# Reading an antibody interface, edit by edit

The target is a response regulatory domain-containing protein: MEPEKRPIILIAEDDESNYLLLFALLKRDYQIIHAHDGIEAIQLFKNFPPDAILMDIKMPHMDGLTAMQTIREIDHDIPIIVVSAYAYEQDKQTAYSCGCNAYIMKPVDAKKLTSTISLLLSIKEHHISIH

The starting binder is an antibody Fv, with VH and VL each numbered sequentially: VH: QVQLQESGAGLVKPSETLSLTCGVAGGSIRGHWWSWIRQPPGKGLEWIGEIDDSGSTDYNPSLKSRVTISVDTSKSQFSLKLSSVTAADTAVYYCARGGTGGGLSLAFAYWGQGTLVTVSS VL: DIQMTQSPSILSASVGDRVTITCRASQSGVIGPAWYQQKPGKAPTLVIYDADTLASGVPSRFSGTESGTEFTLTISSLQPDDFATYYCQQLFVDLITFGQGTKLEIK

Predicted starting complex, target first:
């Protein structure tokens, strides 16, 4: 594999400490674009299309569920991983119904997050090559 | 297969600037984060900081005011400058890189052989 | 500031012994604990990454575990080649820190 291109991950996270944790975990394997709310997430998605999205639910101005629904109107296939402090099954079901491909609870397990991103990116590549 | 090699002056006078270069061979300098790590004689390891190929840096807060790390992608090199050195900065200096994916990127899989820099009047 | 406390500082053991080295982080939120072996005059070499995964070429007698803020390196049956200094490493947000080291010596 050529090392010159790293997949681009858009991280939508309004809390600086949470963002810095995700950035530190992922920056060595991925190029990172940071959105501070759902509105910025949509703007960045349109202007600099990422390979996958990490989406927090609770954000100012526009929450992650609304942002994810808007993105799904444009791109049905882009991997979206919800990263959330909420643990109830209903919260997970709501996120999946809005279009996420995976749901990861905070605090983030490094192995689980990185394997989930890698898996979803592999599925996206396979889907594209079928077409 | 990636190989790292430190170079620079082995003797630096107090209050001057320590300057080292790490050459990168057998792999691309692009798409990775590159670290400097030091070890005073007979003591433990201290991470100094890191840089990626775009020039973005992260520094150890304890050293941040004296550290500059830079990258020259056209030469496959990255560098360390540590200003206002004292005898406490005498150490073996290593350059290092993380592995690729699967959590290996959070660990240093590749190390230079290290170079001793002595701060002495 | 987050600290890694590594223990013991010096460990005397015999070939064939089971040995355990421990690191404790001062705060939760540690990511990707790693273990390094260093022999005199040489650069460190990676033994364990991501708490419990063996680096390439590392013998299966090495293992790592993680529980809360405590991380362990275990050598199940010590061999002559294993006498070295061991360092733990962790990532906390944007700071990489190392434990103080454990010198593993022949008894």
């Amino acid at each position: 594999m050529e090392p010159e291109k790293r997949p681009i991950i858009l991280i939508a996270e309004d809390d600086e400490s949470n963002y810095l944790l995700l950035f530190a975990l992922l920056k060595r394997d991925y190029q990172i674009i940071h959105a501070h709310d759902g509105i910025e997430a949509i703007q960045l998605f349109k202007n600099f299309p990422p390979d996958a999205i990490l989406m927090d639910i609770k954000m100012p101005h526009m929450d992650g569920l609304t942002a994810m629904q808007t993105i799904r109107e444009i791109d049905h296939d882009i991997p979206i991983i919800v990263v959330s402090a909420y643990a109830y099954e209903q919260d997970k079901q709501t996120a999946y119904s809005c279009g996420c491909n995976a749901y990861i609870m905070k605090p983030v397990d490094a192995k689980k997050l990185t394997s989930t991103i890698s898996l979803l990116l592999s599925i996206k590549e396979h889907h594209i090559s079928i077409h | 297969q990636v190989q790292l090699q430190e170079s620079g002056a082995g003797l630096v006078k107090p209050s001057e600037t320590l300057s080292l270069t790490c050459g990168v061979a057998g792999g691309s300098i692009r798409g990775h984060w590159w670290s400097w790590i030091r070890q005073p004689p007979g003591k433990g390891l201290e991470w100094i900081g890191e840089i990626d190929d775009s020039g973005s840096t992260d520094y150890n807060p304890s050293l941040k005011s004296r550290v500059t790390i830079s990258v020259d992608t056209s030469k496959s090199q990255f560098s360390l400058k540590l200003s206002s050195v004292t005898a406490a900065d005498t150490a073996v200096y290593y350059c290092a890189r993380g592995g690729t994916g699967g959590g290996l990127s959070l660990a240093f899989a590749y190390w230079g052989q290290g170079t001793l820099v002595t701060v002495s009047s | 500031d987050i600290q890694m406390t590594q223990s013991p500082s010096i460990l005397s053991a015999s070939v064939g012994d089971r040995v355990t080295i421990t690191c404790r982080a001062s705060q939760s939120g540690v990511i990707g604990p790693a273990w390094y072996q260093q022999k005199p005059g040489k650069a460190p070499t990676l033994v364990i990454y991501d708490a419990d995964t063996l680096a390439s070429g590392v013998p299966s007698r090495f293992s790592g575990t993680e529980s809360g803020t405590e991380f362990t390196l275990t050598i199940s049956s010590l061999q002559p080649d294993d006498f070295a200094t061991y360092y733990c490493q962790q990532l906390f947000v944007d700071l990489i820190t190392f434990g103080q080291g454990t010198k593993l010596e022949i008894k």

All structures and outcomes here come from computation rather than measurement.

## CDR-H3 and the target's helices

In which direction does VH G102P push predicted binding?

Result: Upward. VH Gly102, in CDR-H3, has no steady contact with the target, whereas proline rests against the target's helical Thr114. The ring adds nonpolar surface and restricts the backbone, and either effect may help. This mutant becomes the current lead.

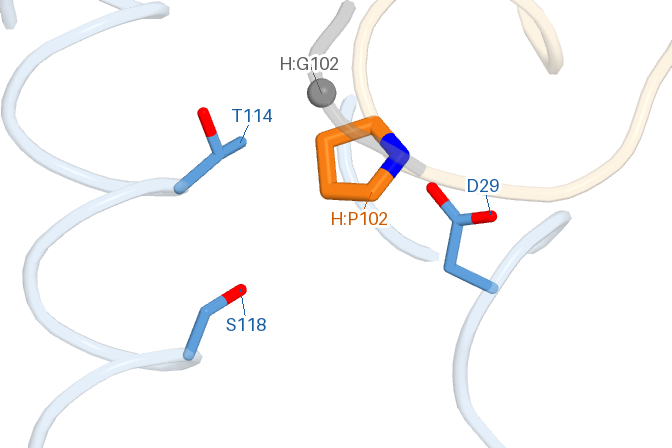
VH G102P near target Asp29, Thr114 and Ser118, with the old side chain gray, the new one orange and target residues blue. Only one of the repeated predictions is pictured each time, with dashes for its possible hydrogen bonds; the text follows the consensus of the predictions, so the two can differ.

Does VH L106F improve modelled binding?

Result: No, it makes it far worse. VH Leu106, also in CDR-H3, lies against target Leu25, and with phenylalanine the binder cannot be placed reliably. Both side chains are hydrophobic, and the contacts do not explain why the swap costs so much in this design. Leucine stays.

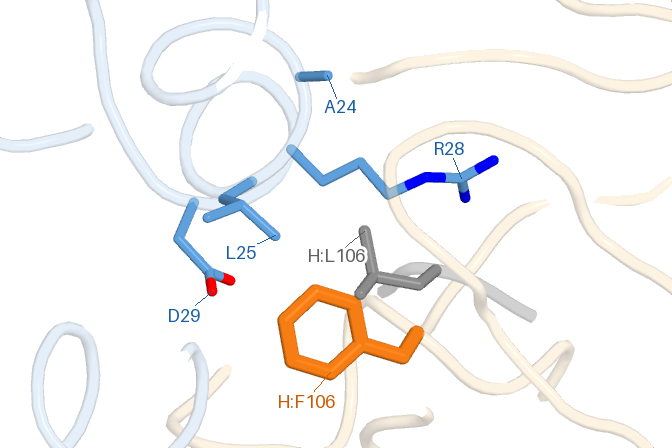
VH L106F beside target Ala24, Leu25, Arg28 and Asp29.

Say we put VH L106E into the binder. Gain, loss or no real change in predicted binding?

Result: A large loss. No dependable complex emerges. Glutamate would bring a charge to where leucine meets the oily side chain of target Leu25, probably a poor match. The edit is dropped.

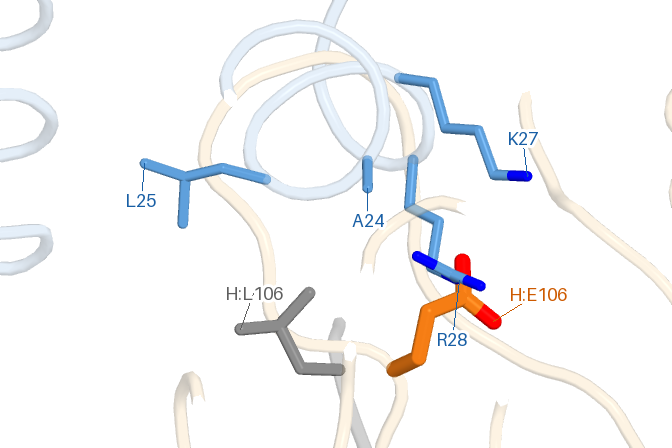
VH L106E laid onto the current lead's pose, near target Ala24, Leu25, Lys27 and Arg28.

## CDR-H3 and its neighboring loops

Do VH W33D and VL D50E together reduce predicted affinity?

Result: Yes, sharply, and neither is kept. In the current lead, VH Trp33 of CDR-H1 lies along target Lys27 and Arg28 and hydrogen-bonds to the Lys27 backbone, while VL Asp50 of CDR-L2 leans on target Lys111. The mutant's binding geometry is uncertain. Losing the broad indole ring is a plausible cause, but the two edits cannot be separated.

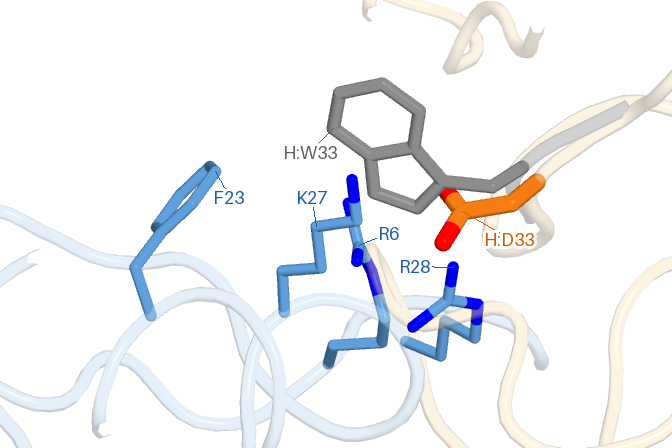
VH W33D overlaid on the current lead's pose, with target Arg6, Phe23, Lys27 and Arg28.

Is the mutant with VH S105M and VH L106I predicted to strengthen or weaken binding?

Result: Predicted to weaken it greatly, so the current lead stands. VH Ser105 hydrogen-bonds to target Asp29, and methionine has no hydroxyl to do so. Isoleucine reshapes the side chain that meets target Leu25. Either edit could be why this mutant has no reliable placement.

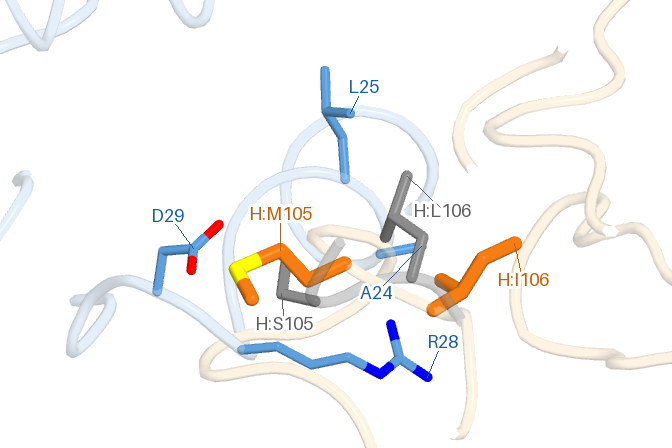
VH S105M and L106I laid onto the current lead's pose, near target Ala24, Leu25, Arg28 and Asp29.

In which direction do VH A109L and VL L95S together push computed binding?

Result: Upward. Neither VH position 109 in CDR-H3 nor VL position 95 in CDR-L3 touches the target steadily, before or after. Elsewhere, VL Ile31 gains a contact with target Leu21, which suggests an indirect effect on how the loops sit. Neither edit can be credited alone, and both pass into the current lead.

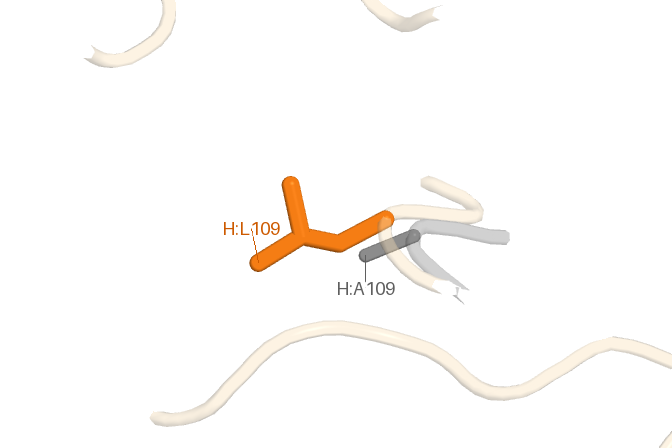
VH A109L, with no target residue close enough to be drawn.

Does VH P102N improve predicted binding?

Result: No, it makes it far worse. Proline's contact with target Thr114 gives way to an uncertain complex. Proline now outranks both glycine and asparagine, which suggests that its rigidity or nonpolar ring matters more than simply having a side chain. It is retained.

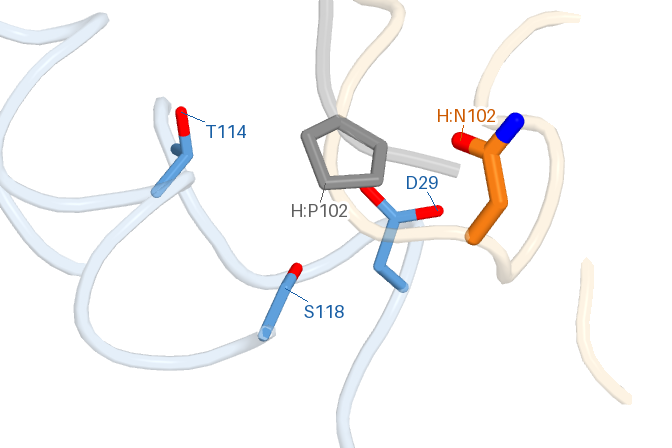
VH P102N overlaid on the current lead's pose, with target Asp29, Thr114 and Ser118.

## Around the target's Lys27, Arg28 and Asp29

Say we engineer VH S105V into the binder. Gain, loss or no real change in modelled binding?

Result: A large loss. Valine cannot donate the hydrogen bond that serine offers target Asp29, and no trustworthy pose remains. The missing hydroxyl, or a branched nonpolar group beside the carboxylate, probably accounts for this. Serine stays.

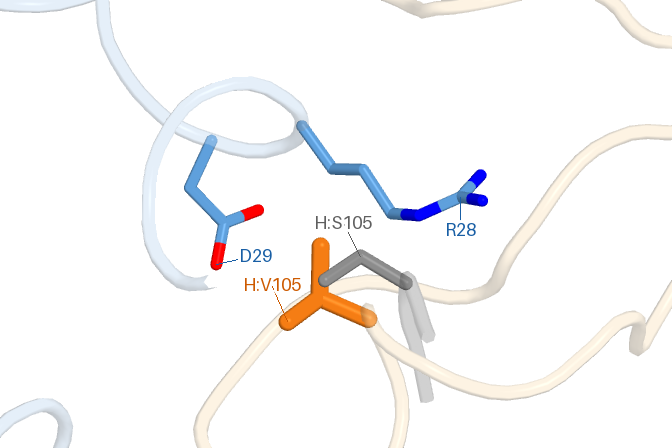
VH S105V beside target Arg28 and Asp29.

Do VH G101K and VH L106Y together reduce expected affinity?

Result: Yes, by a wide margin, and both are discarded. In the current lead, VH Gly101 hydrogen-bonds through its backbone to target Asp29, while VH Leu106 by now only grazes target Ala24, Leu25 and Arg28. The mutant cannot be positioned with confidence. Both edits add bulk to CDR-H3 and might distort it, but their shares are unknown.

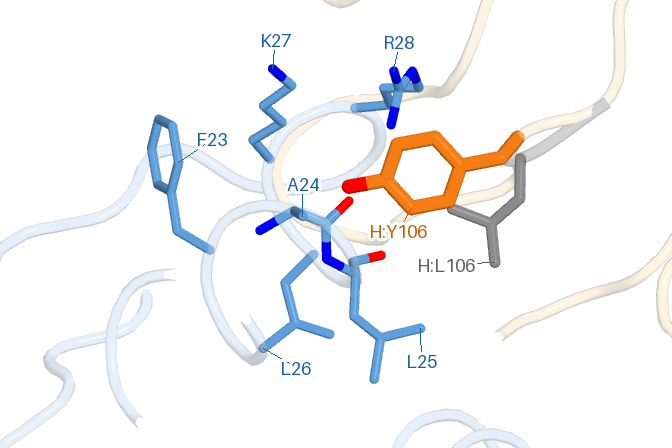
VH L106Y laid onto the current lead's pose, alongside target residues Phe23 through Arg28.

Is the VL I96Q mutant predicted to strengthen or weaken binding?

Result: Predicted to weaken it, so isoleucine remains. VL Ile96 in CDR-L3 only brushes target Arg28. Glutamine forms a hydrogen bond to that arginine, and VL Val93 picks up target Leu21. These added contacts do not explain the decline, though burying a polar amide may cost more than its bond returns.

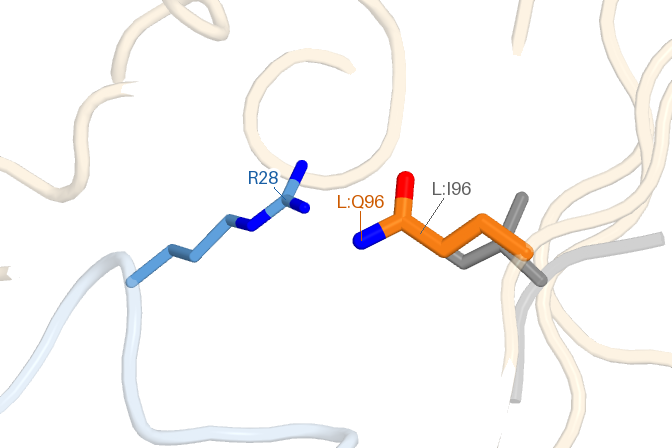
VL I96Q next to target Arg28.

In which direction does VH E50Q push predicted binding?

Result: Steeply downward. VH Glu50 in CDR-H2 forms salt bridges with both target Lys27 and Arg28. Glutamine has nearly the same shape but is neutral, and it leaves the complex poorly defined. The negative charge is therefore probably what counts, and glutamate is kept.

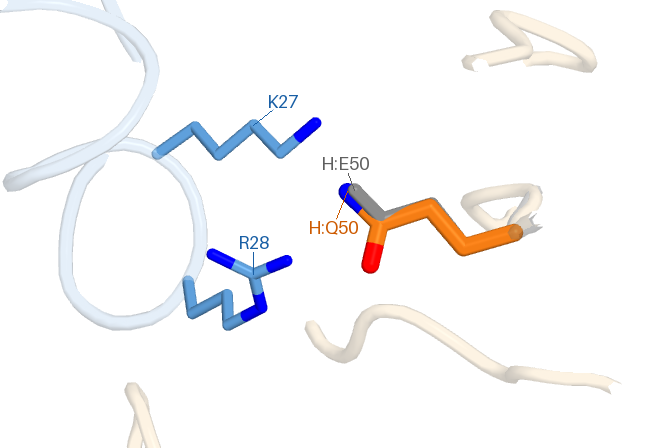
VH E50Q overlaid on the current lead's pose, with target Lys27 and Arg28.

Does VH D58W improve computed binding?

Result: No, it is roughly neutral. VH Asp58, also in CDR-H2, forms a salt bridge with target Lys27. Tryptophan gives that up and settles against target Leu20 and Phe23, so nonpolar contact seems to offset the lost ion pair. The current lead keeps aspartate.

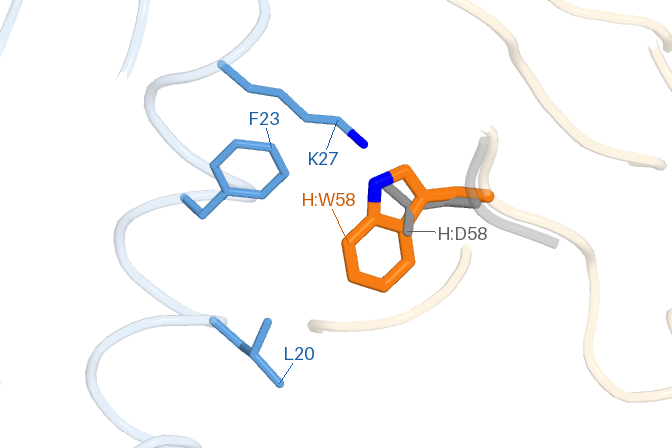
VH D58W among target Leu20, Phe23 and Lys27.

## The nonpolar patch around target Leu25

Say we put VH L106F into the current lead, which now carries VH A109L and VL L95S. Gain, loss or no real change in predicted binding?

Result: No real change, and leucine stays. Phenylalanine presses against target Leu25, which leucine only skims. Meanwhile, VL Ile31 loses target Leu21 and VL Leu91 loses target Ala24, so the changes may cancel. The same edit fares far worse without VH A109L and VL L95S, showing how much an outcome can depend on the surrounding sequence.

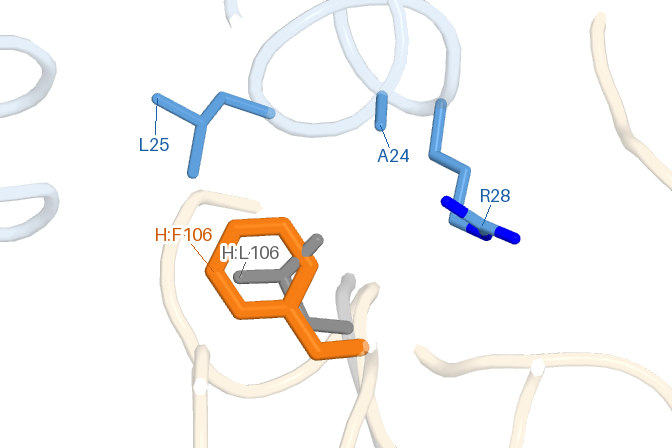
VH L106F near target Ala24, Leu25 and Arg28.

Does VL I31G reduce predicted affinity?

Result: No, predicted affinity rises greatly. VL Ile31 in CDR-L1 sits against target Leu21 and Leu25, whereas glycine makes only faint contact with target Leu25 and Ala110. However, VL Val30 now reaches target Leu25, and VL Val93 reaches target Leu21. Removing the side chain may let these valines fit the helix better, or free the loop to bend. This mutant becomes the current lead.

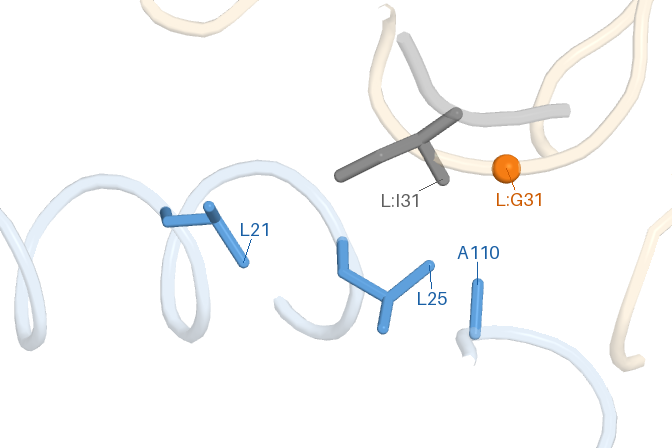
VL I31G with target Leu21, Leu25 and Ala110.

Is the VL V30W mutant predicted to strengthen or weaken binding?

Result: Predicted to weaken it. Tryptophan at this CDR-L1 position trades valine's contact with target Leu25 for contacts with target Leu21 and Val108. A compact side chain on Leu25 appears to suit the patch better than a large ring reaching elsewhere. Valine is retained.

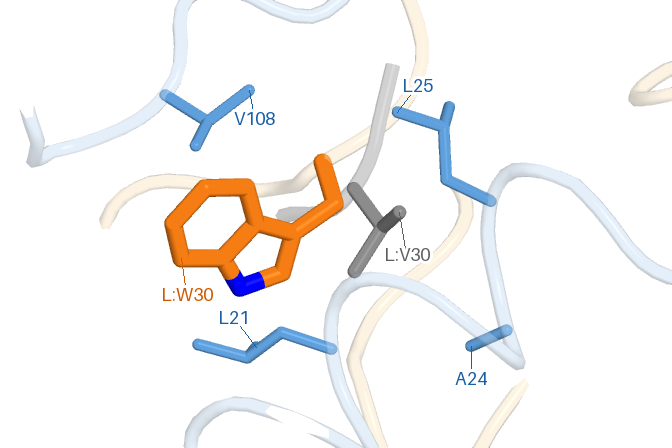
VL V30W near target Leu21, Ala24, Leu25 and Val108.

## What this target wants from a binder

The best design overall carries VH G102P, VH A109L, VL I31G and VL L95S, and is predicted to bind far better than the start.

Its sequence is: VH: QVQLQESGAGLVKPSETLSLTCGVAGGSIRGHWWSWIRQPPGKGLEWIGEIDDSGSTDYNPSLKSRVTISVDTSKSQFSLKLSSVTAADTAVYYCARGGTGPGLSLAFLYWGQGTLVTVSS VL: DIQMTQSPSILSASVGDRVTITCRASQSGVGGPAWYQQKPGKAPTLVIYDADTLASGVPSRFSGTESGTEFTLTISSLQPDDFATYYCQQLFVDSITFGQGTKLEIK

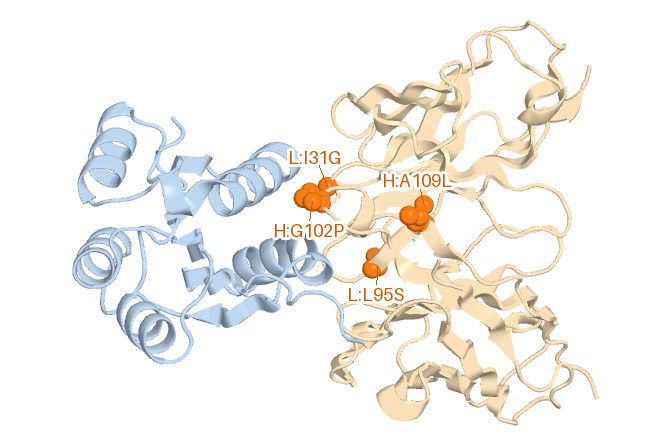
The whole final complex, with the target pale blue, the binder pale orange and side chains that differ from the start as orange spheres.

At the target's charged stretch, the predictions favor a negative charge at VH Glu50, facing target Lys27 and Arg28, and a small hydrogen-bond donor at VH Ser105, facing target Asp29. The aromatic VH Trp33 and the backbone of VH Gly101 also engage this stretch, although each is changed only alongside another edit. VH position 58 accepts either aspartate or tryptophan.

On the target's nonpolar Leu20, Leu21, Ala24 and Leu25, they favor the aliphatic side chains of VL Val30, Leu91 and Val93, with glycine at VL position 31. Opposite target Thr114, they favor proline at VH position 102. Target Lys111 is held by VL Asp50 and a salt bridge from VL Asp52, neither tested alone. VH Leu109 and VL Ser95 help as a pair without steady target contact.

The predictions argue against neutralizing VH Glu50, putting valine at VH position 105, or introducing VH Asn102, VL Gln96 or VL Trp30. Leucine is the safest choice at VH position 106, where glutamate fares badly and phenylalanine is at best neutral. On this surface, an added contact does not guarantee better predicted binding, and removing a side chain can improve it.